Target, bacterial NADH-quinone oxidoreductase: MKGEMRKGIKHQTFNIKHVTFNIKHLTKVMIEDIVKEKLGNRVLNWEKKNERRYYIEIQKENLQESVGILFRDLGLRFSIASGVDIIDNFEILYHFSSDHEDKFFSLRVKINKENPEVPSISGIITAAKWIEREIWELLGINFVGHPGLKRLLLAEDWPEGVCPLRKDYNKNV

Starting nanobody binder, numbered sequentially along the chain: QLQLVESGGGLVQAGGSMRLSCAASRNIRLYLMGWHRQAPGKQRELVAKIYEGETKYADSVKGRFTISRDNTKNTVYLQMNSLKVEDTAVYYCAALAGIPLPTYWGQGTQVTVSS

Computed backbone of the complex, before any changes:
């Protein structure tokens, strides 16, 4: 049941009360059903691990919209992201929780190693800024639009063009 | 904390076979599981890894070793065939959930191949 009862049930008819009761009885909607509906065609694979845990594969091009849906529209809490070097790709999992329903949703994104890029979600979730930088440092995945990868905030204390996390400081050129 | 316990190591003659097991204390479905080995005086090296249904092997063991897993038993296996003296090492099981999460290691099991 999609829970598409719209606003604007007519206020002036006795039938509205009867219809509203029937709709409410029929529209017990679980959070996972709302998540699946809101993500829509962005879902490449939907896996229910158990009554509490869901894994959702999406294309990286849909990442920012999907995160916006989970974080801003549905109010899910962002827990952590993790990046792994799998067999032929990189993979990032973005872990969200619905604390009231005690359920967990992990977005899975696969990233081609030949051009390892993914949109940054730090413009939506500030806490992701640190996690994305750590993944970038160790796996080399470029988070497009990440503010910390553009300019060194250490310009007063650091040579121009040097990333403090790069090992090639004072490159042998 | 994920705990990994390797078993199945021991002494085997060259040309022989051996199967290593790595029992995990909880579900390993979304971990990148791997076998690594360290020979005396050498650095630890990847032998094989498995993620979901996909596998990859070091060139030195390709065609002789097979990594597999049974998610219902939370166990990863390394079937080692056509063993060589050069395969003598301590074999370690590893589980990777991905950065920034820690990598989990077993304590290792000795494999000794005699000529």
């Amino acid at each position: 049941m999609k829970g598409e009862m719209r606003k604007g049930i007519k206020h002036q008819t006795f039938n509205i009360k009867h219809v509203t009761f029937n709709i409410k009885h029929l529209t017990k909607v679980m959070i996972e059903d709302i998540v699946k509906e809101k993500l829509g065609n962005r879902v490449l694979n939907w896996e229910k691990k158990n009554e509490r845990r869901y894994y959702i594969e999406i294309q990286k091009e849909n990442l920012q919209e999907s995160v916006g849906i989970l974080f801003r529209d549905l109010g899910l809490r962002f827990s952590i992201a993790s990046g792994v070097d799998i067999i032929d790709n990189f993979e990032i999992l973005y872990h969200f929780s619905s604390d009231h329903e005690d359920k967990f949703f992990s977005l899975r994104v696969k990233i081609n190693k030949e051009n390892p890029e993914v949109p940054s979600i730090s413009g939506i979730i500030t806490a992701a800024k640190w996690i994305e930088r750590e993944i970038w440092e160790l796996l080399g995945i470029n988070f497009v639009g990440h503010p910390g990868l553009k300019r060194l905030l250490l310009a007063e204390d650091w040579p121009e063009g040097v990333c403090p996390l790069r090992k090639d400081y004072n490159k042998n050129v | 904390q994920l705990q990994l316990v390797e078993s199945g190591g021991g002494l085997v003659q060259a040309g022989g076979s051996m199967r290593l097991s790595c029992a995990a204390s909880r579900n390993i479905r979304l971990y990148l599981m791997g076998w690594h080995r360290q020979a005396p005086g050498k650095q630890r090296e990847l032998v094989a890894k498995i993620y979901e249904g996909e596998t990859k092997y070091a060139d030195s063991v390709k065609g002789r070793f097979t990594i597999s897993r049974d998610n219902t038993k939370n166990t990863v296996y390394l079937q080692m065939n056509s063993l060589k003296v050069e395969d003598t090492a301590v074999y370690y099981c590893a589980a990777l959930a991905g950065i920034p999460l820690p990598t989990y290691w077993g304590q290792g099991t000795q494999v000794t191949v005699s000529s």

All structures and binding effects described here are computed predictions, not measurements.

## Round 1: E54D

Binder E54, in CDR2, rests against target I87, near the similarly charged D88. How does binding shift, if at all, with E54D?

Prediction: It shifts upward, and this variant becomes the current lead. D54 keeps both neighbours, while binder R29 now touches target Y55. A shorter side chain may fit better, though its own contacts do not explain the gain.

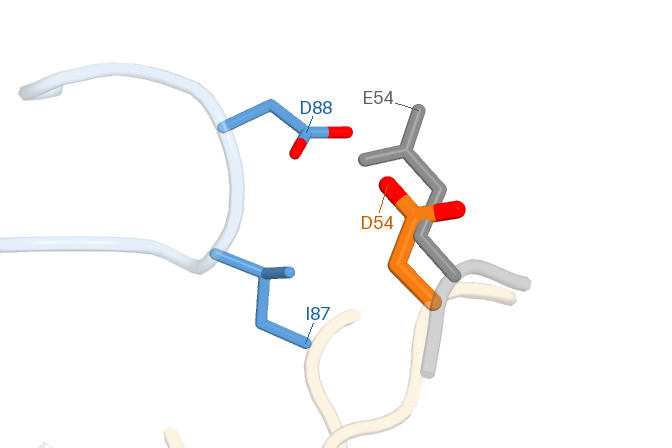
E54D beside target I87 and D88, with the old side chain gray, the new one orange and target residues blue. Dashes in these pictures mark polar contacts in a single prediction; a bond that most other predictions lack is treated as absent in the text.

## Round 2: Y51W

Binder Y51, in CDR2, lies against target I86 and E91 and hydrogen-bonds to E91. Does the Y51W variant gain or lose affinity?

Prediction: It loses a great deal. No reliable binding arrangement emerges. Tryptophan is bulkier and lacks tyrosine's hydroxyl, so it probably cannot meet E91 in the same way.

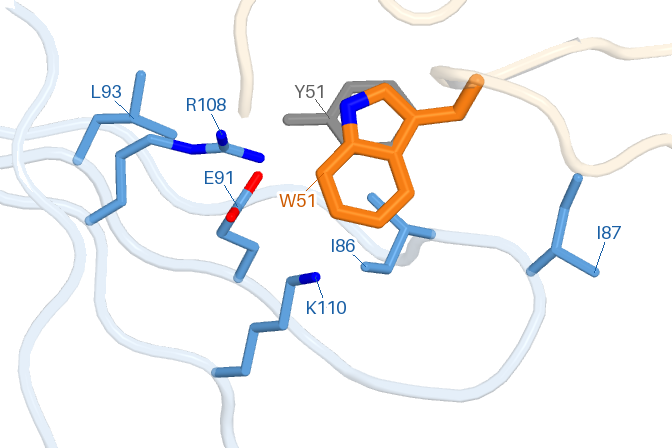
Y51W overlaid on the earlier pose, near target I86 and E91.

## Round 3: D54M

Binder D54 sits beside target I87 and D88. Is the uncharged replacement D54M an upgrade?

Prediction: No, a large downgrade. The binder moves, and M54 touches target K150 and L153. Removing a like-charge pairing sounds helpful, but a long hydrophobic side chain may favor a different placement.

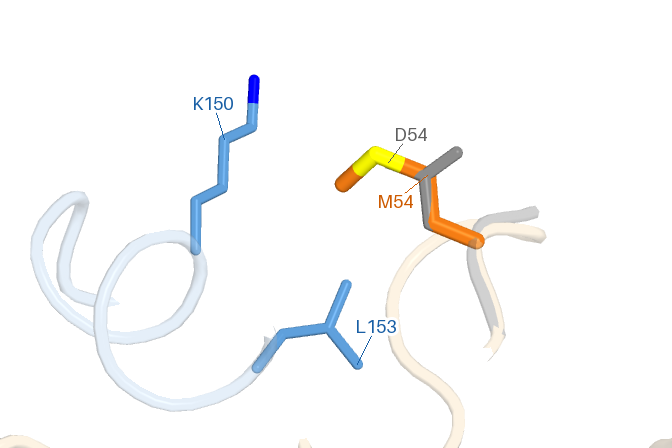
D54M near target K150 and L153, with the old binder overlaid on the new pose.

## Round 4: Y51L+E52D

In CDR2, binder Y51 contacts target I86 and E91, and binder E52 forms a salt bridge with target R108. Does Y51L+E52D make a weaker binder?

Prediction: Yes, far weaker, with no dependable pose. Leucine cannot supply the hydrogen bond, and aspartate may fall short of R108, but their effects cannot be separated here.

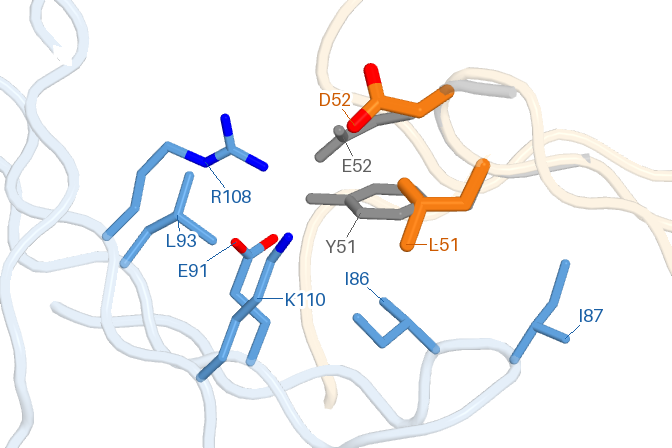
Y51L+E52D overlaid on the earlier pose, near target I86, E91 and R108.

## Round 5: E52Y

E52Y replaces the binder's acidic partner for target R108 with a neutral ring. Which way does binding move, if at all?

Prediction: Sharply downward, leaving the binder's placement uncertain. Loss of the salt bridge is a likely cause, perhaps compounded by the extra bulk.

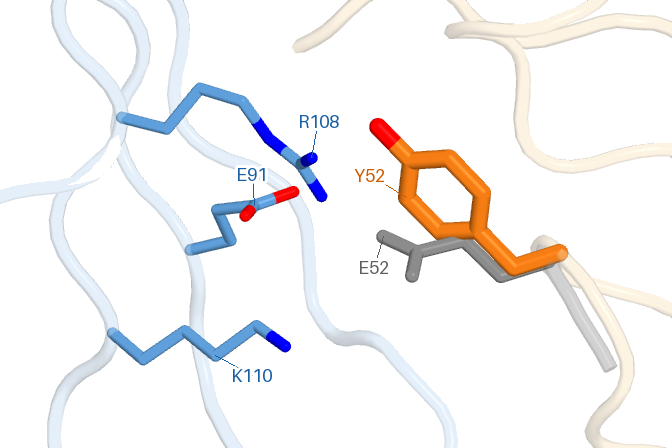
E52Y overlaid on the earlier pose, near target E91, R108 and K110.

## Round 6: A97Y+G98L

In CDR3, binder A97 makes a backbone hydrogen bond to target S82, and binder G98 grazes target S82, G83 and V84. Does A97Y+G98L gain or lose affinity?

Prediction: It loses heavily. The binder docks differently, with Y97 against target P116 and N142, hydrogen-bonded to the P116 backbone, and L98 against target W136 and N142. The original site probably lacks room for both large side chains.

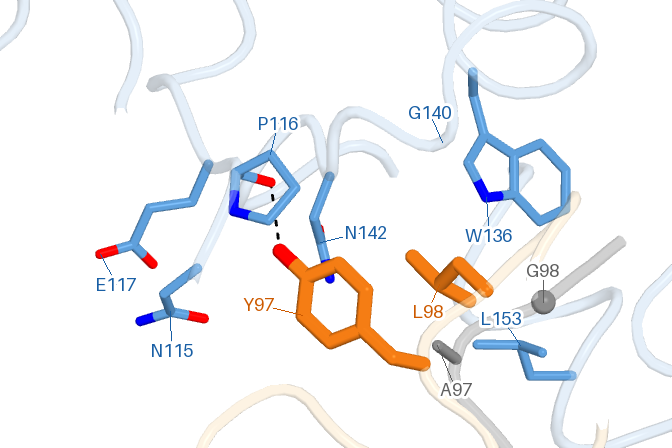
A97Y+G98L near target P116, W136 and N142, with the old binder overlaid on the new pose.

## Round 7: D54S+P100D

Binder D54 touches target I87, while P100, in CDR3, rests on target I80 and W130. Is D54S+P100D an upgrade?

Prediction: No, a steep downgrade, without a convincing pose. An acid may be poorly suited to that hydrophobic surface, although either mutation could be responsible.

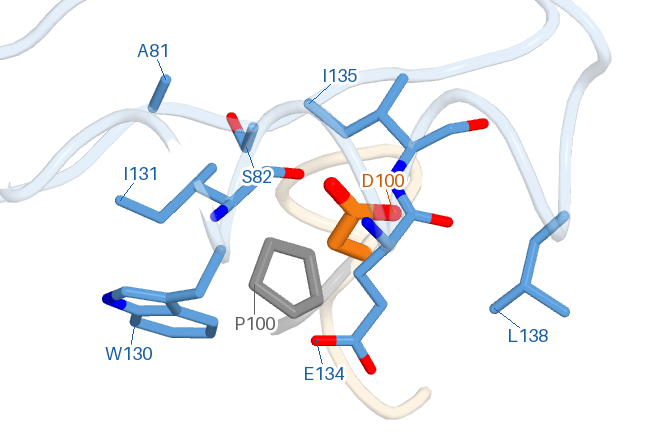
P100D overlaid on the earlier pose, near target S82, W130 and I131.

## Round 8: I99T

Binder I99, in CDR3, nestles against target E134, I135, L138 and L139, and shares a backbone hydrogen bond with target G83. Does I99T weaken binding?

Prediction: Yes, it weakens it. The binder adopts another pose, with T99 on target P159. Smaller, polar threonine probably covers the largely hydrophobic patch less well.

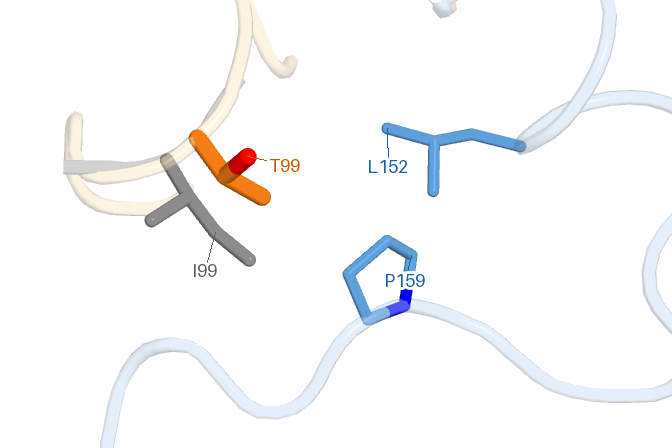
I99T near target L152 and P159, with the old binder overlaid on the new pose.

## Round 9: N27W

Binder N27, in CDR1, touches target K49 and hydrogen-bonds to target Y55. How does binding shift, if at all, with N27W?

Prediction: It hardly shifts, and the current lead keeps N27. W27 lies against both residues, while binder R29 loses contact with Y55. New packing may roughly offset the lost interactions.

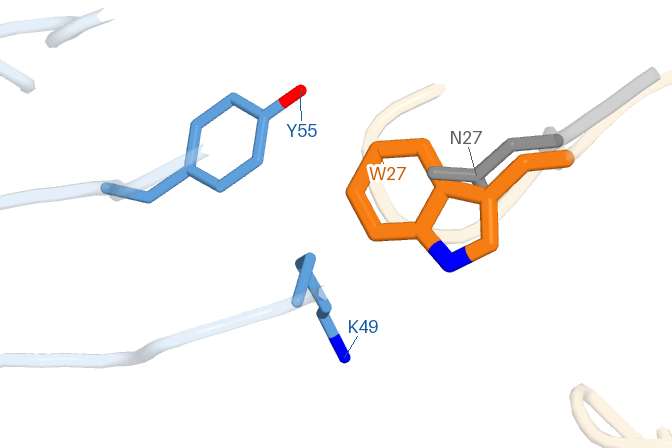
N27W beside target K49 and Y55.

## Round 10: L30I+I99T

Binder L30, in CDR1, contacts target Y55, L93 and R108, while binder I99 covers the patch around target L138. Does L30I+I99T gain or lose affinity?

Prediction: It loses a lot, and no trustworthy pose emerges. I99T is already unfavorable alone, and isoleucine's branching near the backbone may add a poor fit at position 30.

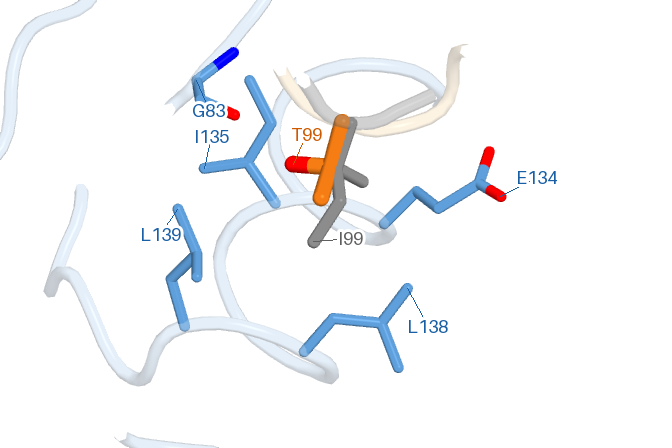
I99T overlaid on the earlier pose, near target G83, I135 and L138.

## Round 11: Y51R

Binder Y51 meets target I86 and the acidic E91. Is the positively charged Y51R an upgrade?

Prediction: No, a major downgrade, with no well-defined pose. An opposite charge apparently cannot substitute for tyrosine's flat ring and well-placed hydroxyl.

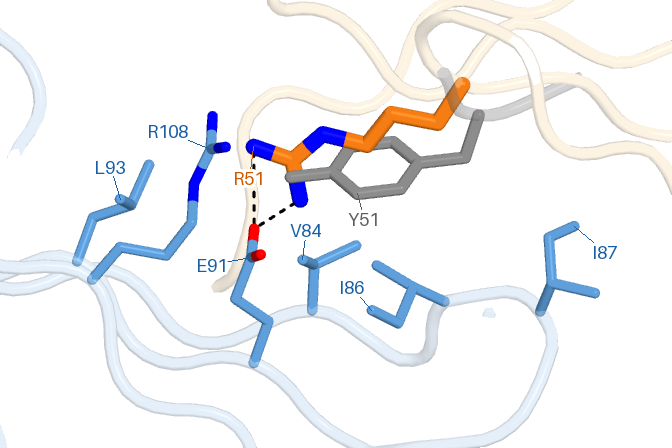
Y51R near target I86, E91 and R108.

## Round 12: P100Y

Binder P100 leans on target I80 and W130. Does P100Y make a weaker binder?

Prediction: Yes, much weaker. The binder settles differently, with Y100 against target K129. Compact, rigid proline may hold CDR3 in a shape that suits the original site.

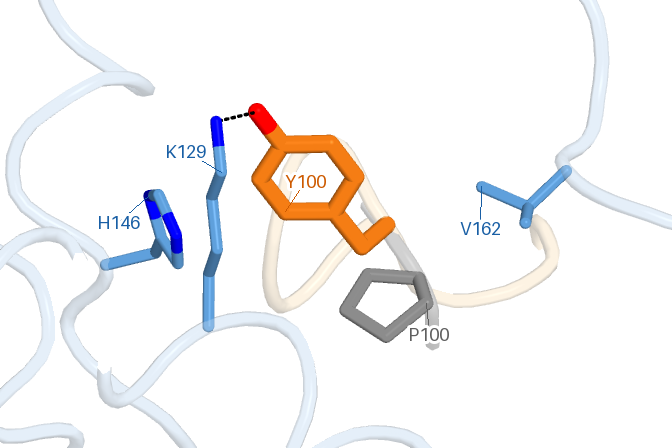
P100Y near target K129, H146 and V162, with the old binder overlaid on the new pose.

## Round 13: L30Y

Binder L30 sits against target Y55, L93 and R108. What does L30Y do to binding, if anything?

Prediction: Binding shifts upward, and L30Y joins E54D in the current lead. Y30 contacts target E47, Y55 and R108, hydrogen-bonding to E47 and R108. Binder R29 also no longer sits near the positive R108. Tyrosine likely suits this mixed surface by combining a ring for packing with a polar tip.

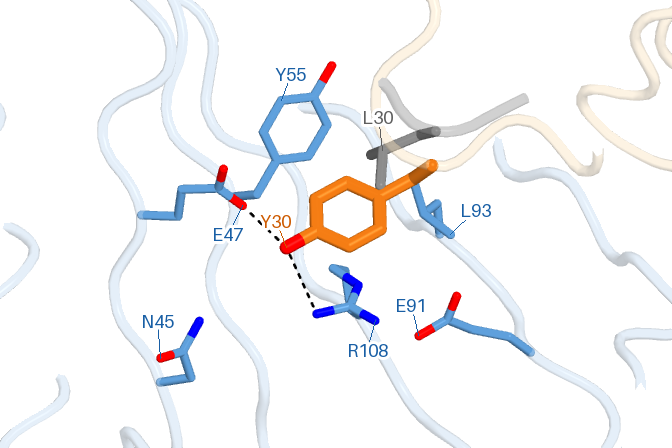
L30Y among target E47, Y55 and R108.

## Round 14: L96F

Binder L96, in CDR3, only brushes target V84. Does the L96F variant gain or lose affinity?

Prediction: It loses substantially. F96 makes fuller contact with V84, but the pose shifts and binder R29 leaves target Y55. The larger ring may gain local contact at the expense of overall fit.

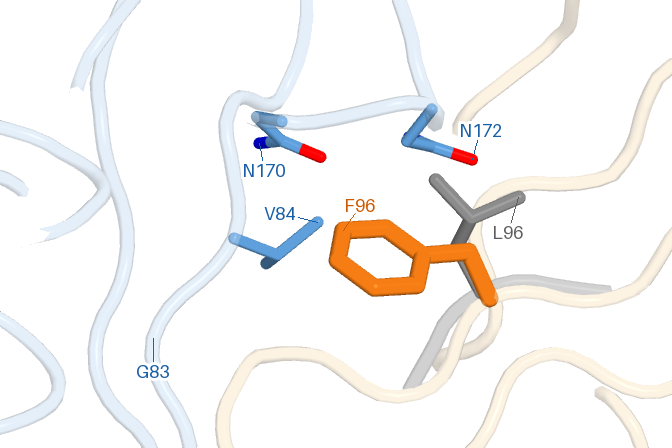
L96F near target G83, V84, N170 and N172.

## Round 15: I99P

Binder I99 pairs its backbone with target G83 and rests its side chain around target I135 and L138. Is I99P an upgrade?

Prediction: No, a severe downgrade, with the pose unresolved. Proline lacks an amide hydrogen and constrains the backbone, so it may disrupt both the pairing and the packing.

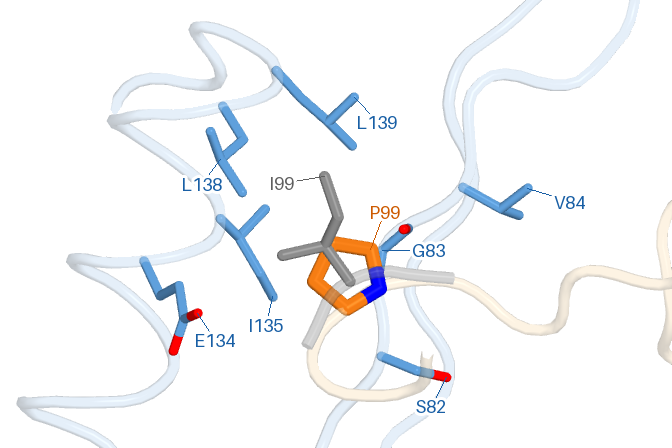
I99P overlaid on the earlier pose, near target G83, I135 and L138.

## Round 16: Y51H

Binder Y51 touches target I86 and E91, hydrogen-bonding to the latter. Does Y51H, which offers a smaller polar ring, weaken binding?

Prediction: Yes, greatly. H51 keeps the I86 contact and the hydrogen bond but no longer packs against E91. Binder N27 and Y30 lose hydrogen bonds to target Y55 and R108, respectively, and binder R29 leaves Y55. Tyrosine's size seems to matter alongside its hydrogen bond.

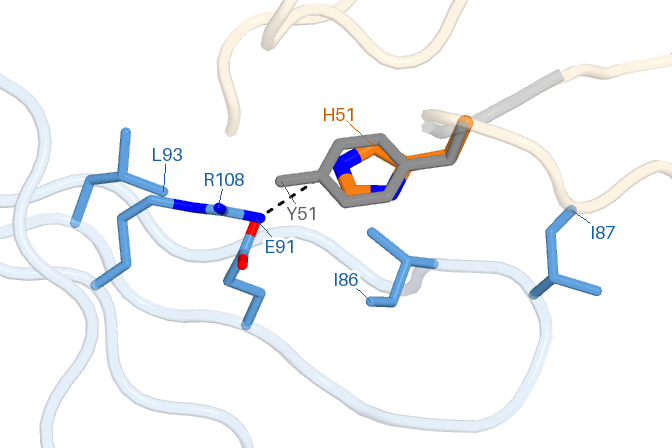
Y51H near target I86, E91 and R108.

## Round 17: R29G+I99F

Binder R29, in CDR1, forms a salt bridge with target E47 and touches target K49 and Y55. Binder I99 engages target G83 and the patch around L138. How does binding shift, if at all, with R29G+I99F?

Prediction: It shifts upward, and both mutations enter the current lead. G29 only grazes target K49, while F99 keeps the G83 backbone bond and lies against target E134 and L138. Binder L96 now reaches target V173, although binder N27 and A97 lose hydrogen bonds and binder E52 nears the acidic target E57 and E91. Phenylalanine may suit the hydrophobic patch, but neither mutation can be credited alone.

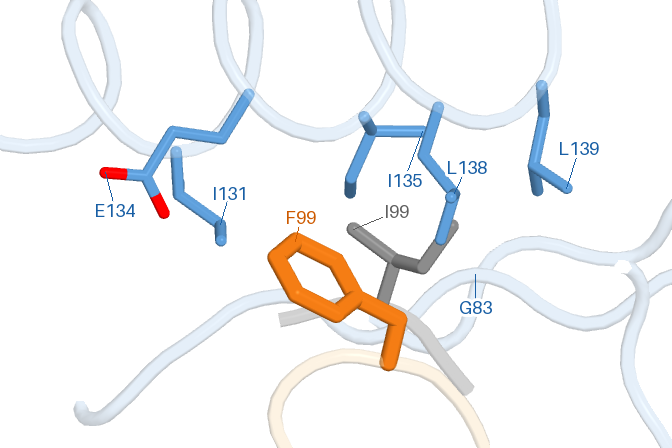
I99F near target G83, E134 and L138.

## Round 18: G34V

Binder G34, in CDR1, has no consistent contact with the target. Does G34V gain or lose affinity?

Prediction: Neither; affinity is about the same, and the current lead keeps G34. V34 also makes no lasting contact, which probably explains the indifference, although binder Y51 now touches target I87.

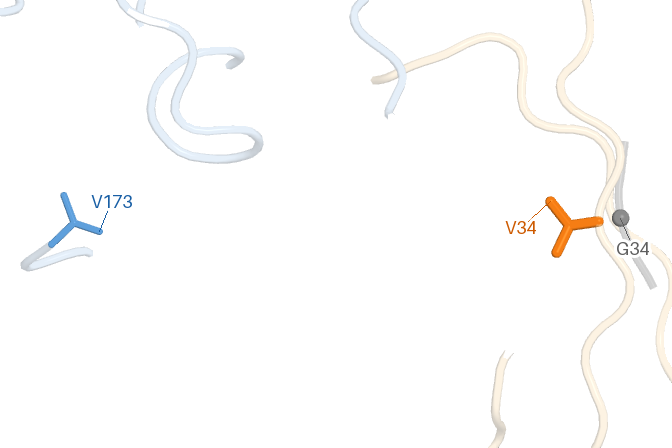
G34V with target V173.

## What the predictions favor

The best design overall carries R29G+L30Y+E54D+I99F and is predicted to bind far better than the start: QLQLVESGGGLVQAGGSMRLSCAASRNIGYYLMGWHRQAPGKQRELVAKIYEGDTKYADSVKGRFTISRDNTKNTVYLQMNSLKVEDTAVYYCAALAGFPLPTYWGQGTQVTVSS

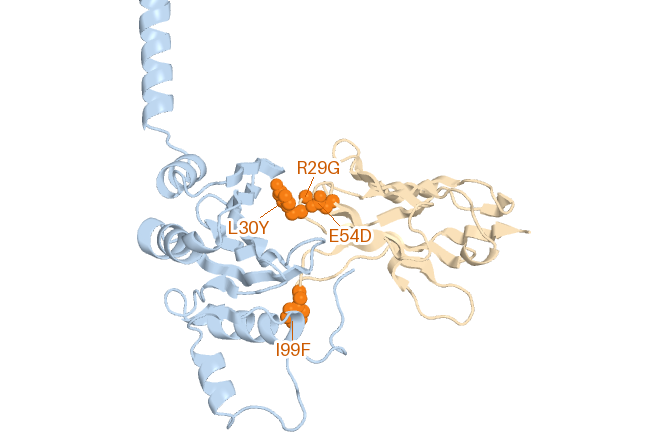
The final complex, with the target pale blue, the binder pale orange and side chains that differ from the start as orange spheres.

In the binder's CDR1 and CDR2, the predictions favor tyrosines that both pack and hydrogen-bond: Y30 with target E47 and R108, and Y51 with target E91. They also favor acidic E52 opposite target R108 and K110, and short, acidic D54 beside target I87. Binder K49 and K56 also rest on I87, and binder L32 on target V84, though these positions are untested.

In CDR3, they favor a sizeable hydrophobic residue at 99 whose backbone can pair with target G83, followed by proline against target I80, S82 and I131. Binder positions 27 and 34 tolerate the replacements tried, and R29 is dispensable, at least alongside I99F.

The predictions argue against replacing binder Y51, E52 or P100, placing methionine at 54, or using threonine or proline at 99. Extra bulk is also disfavored at 96, and at 97 and 98 together.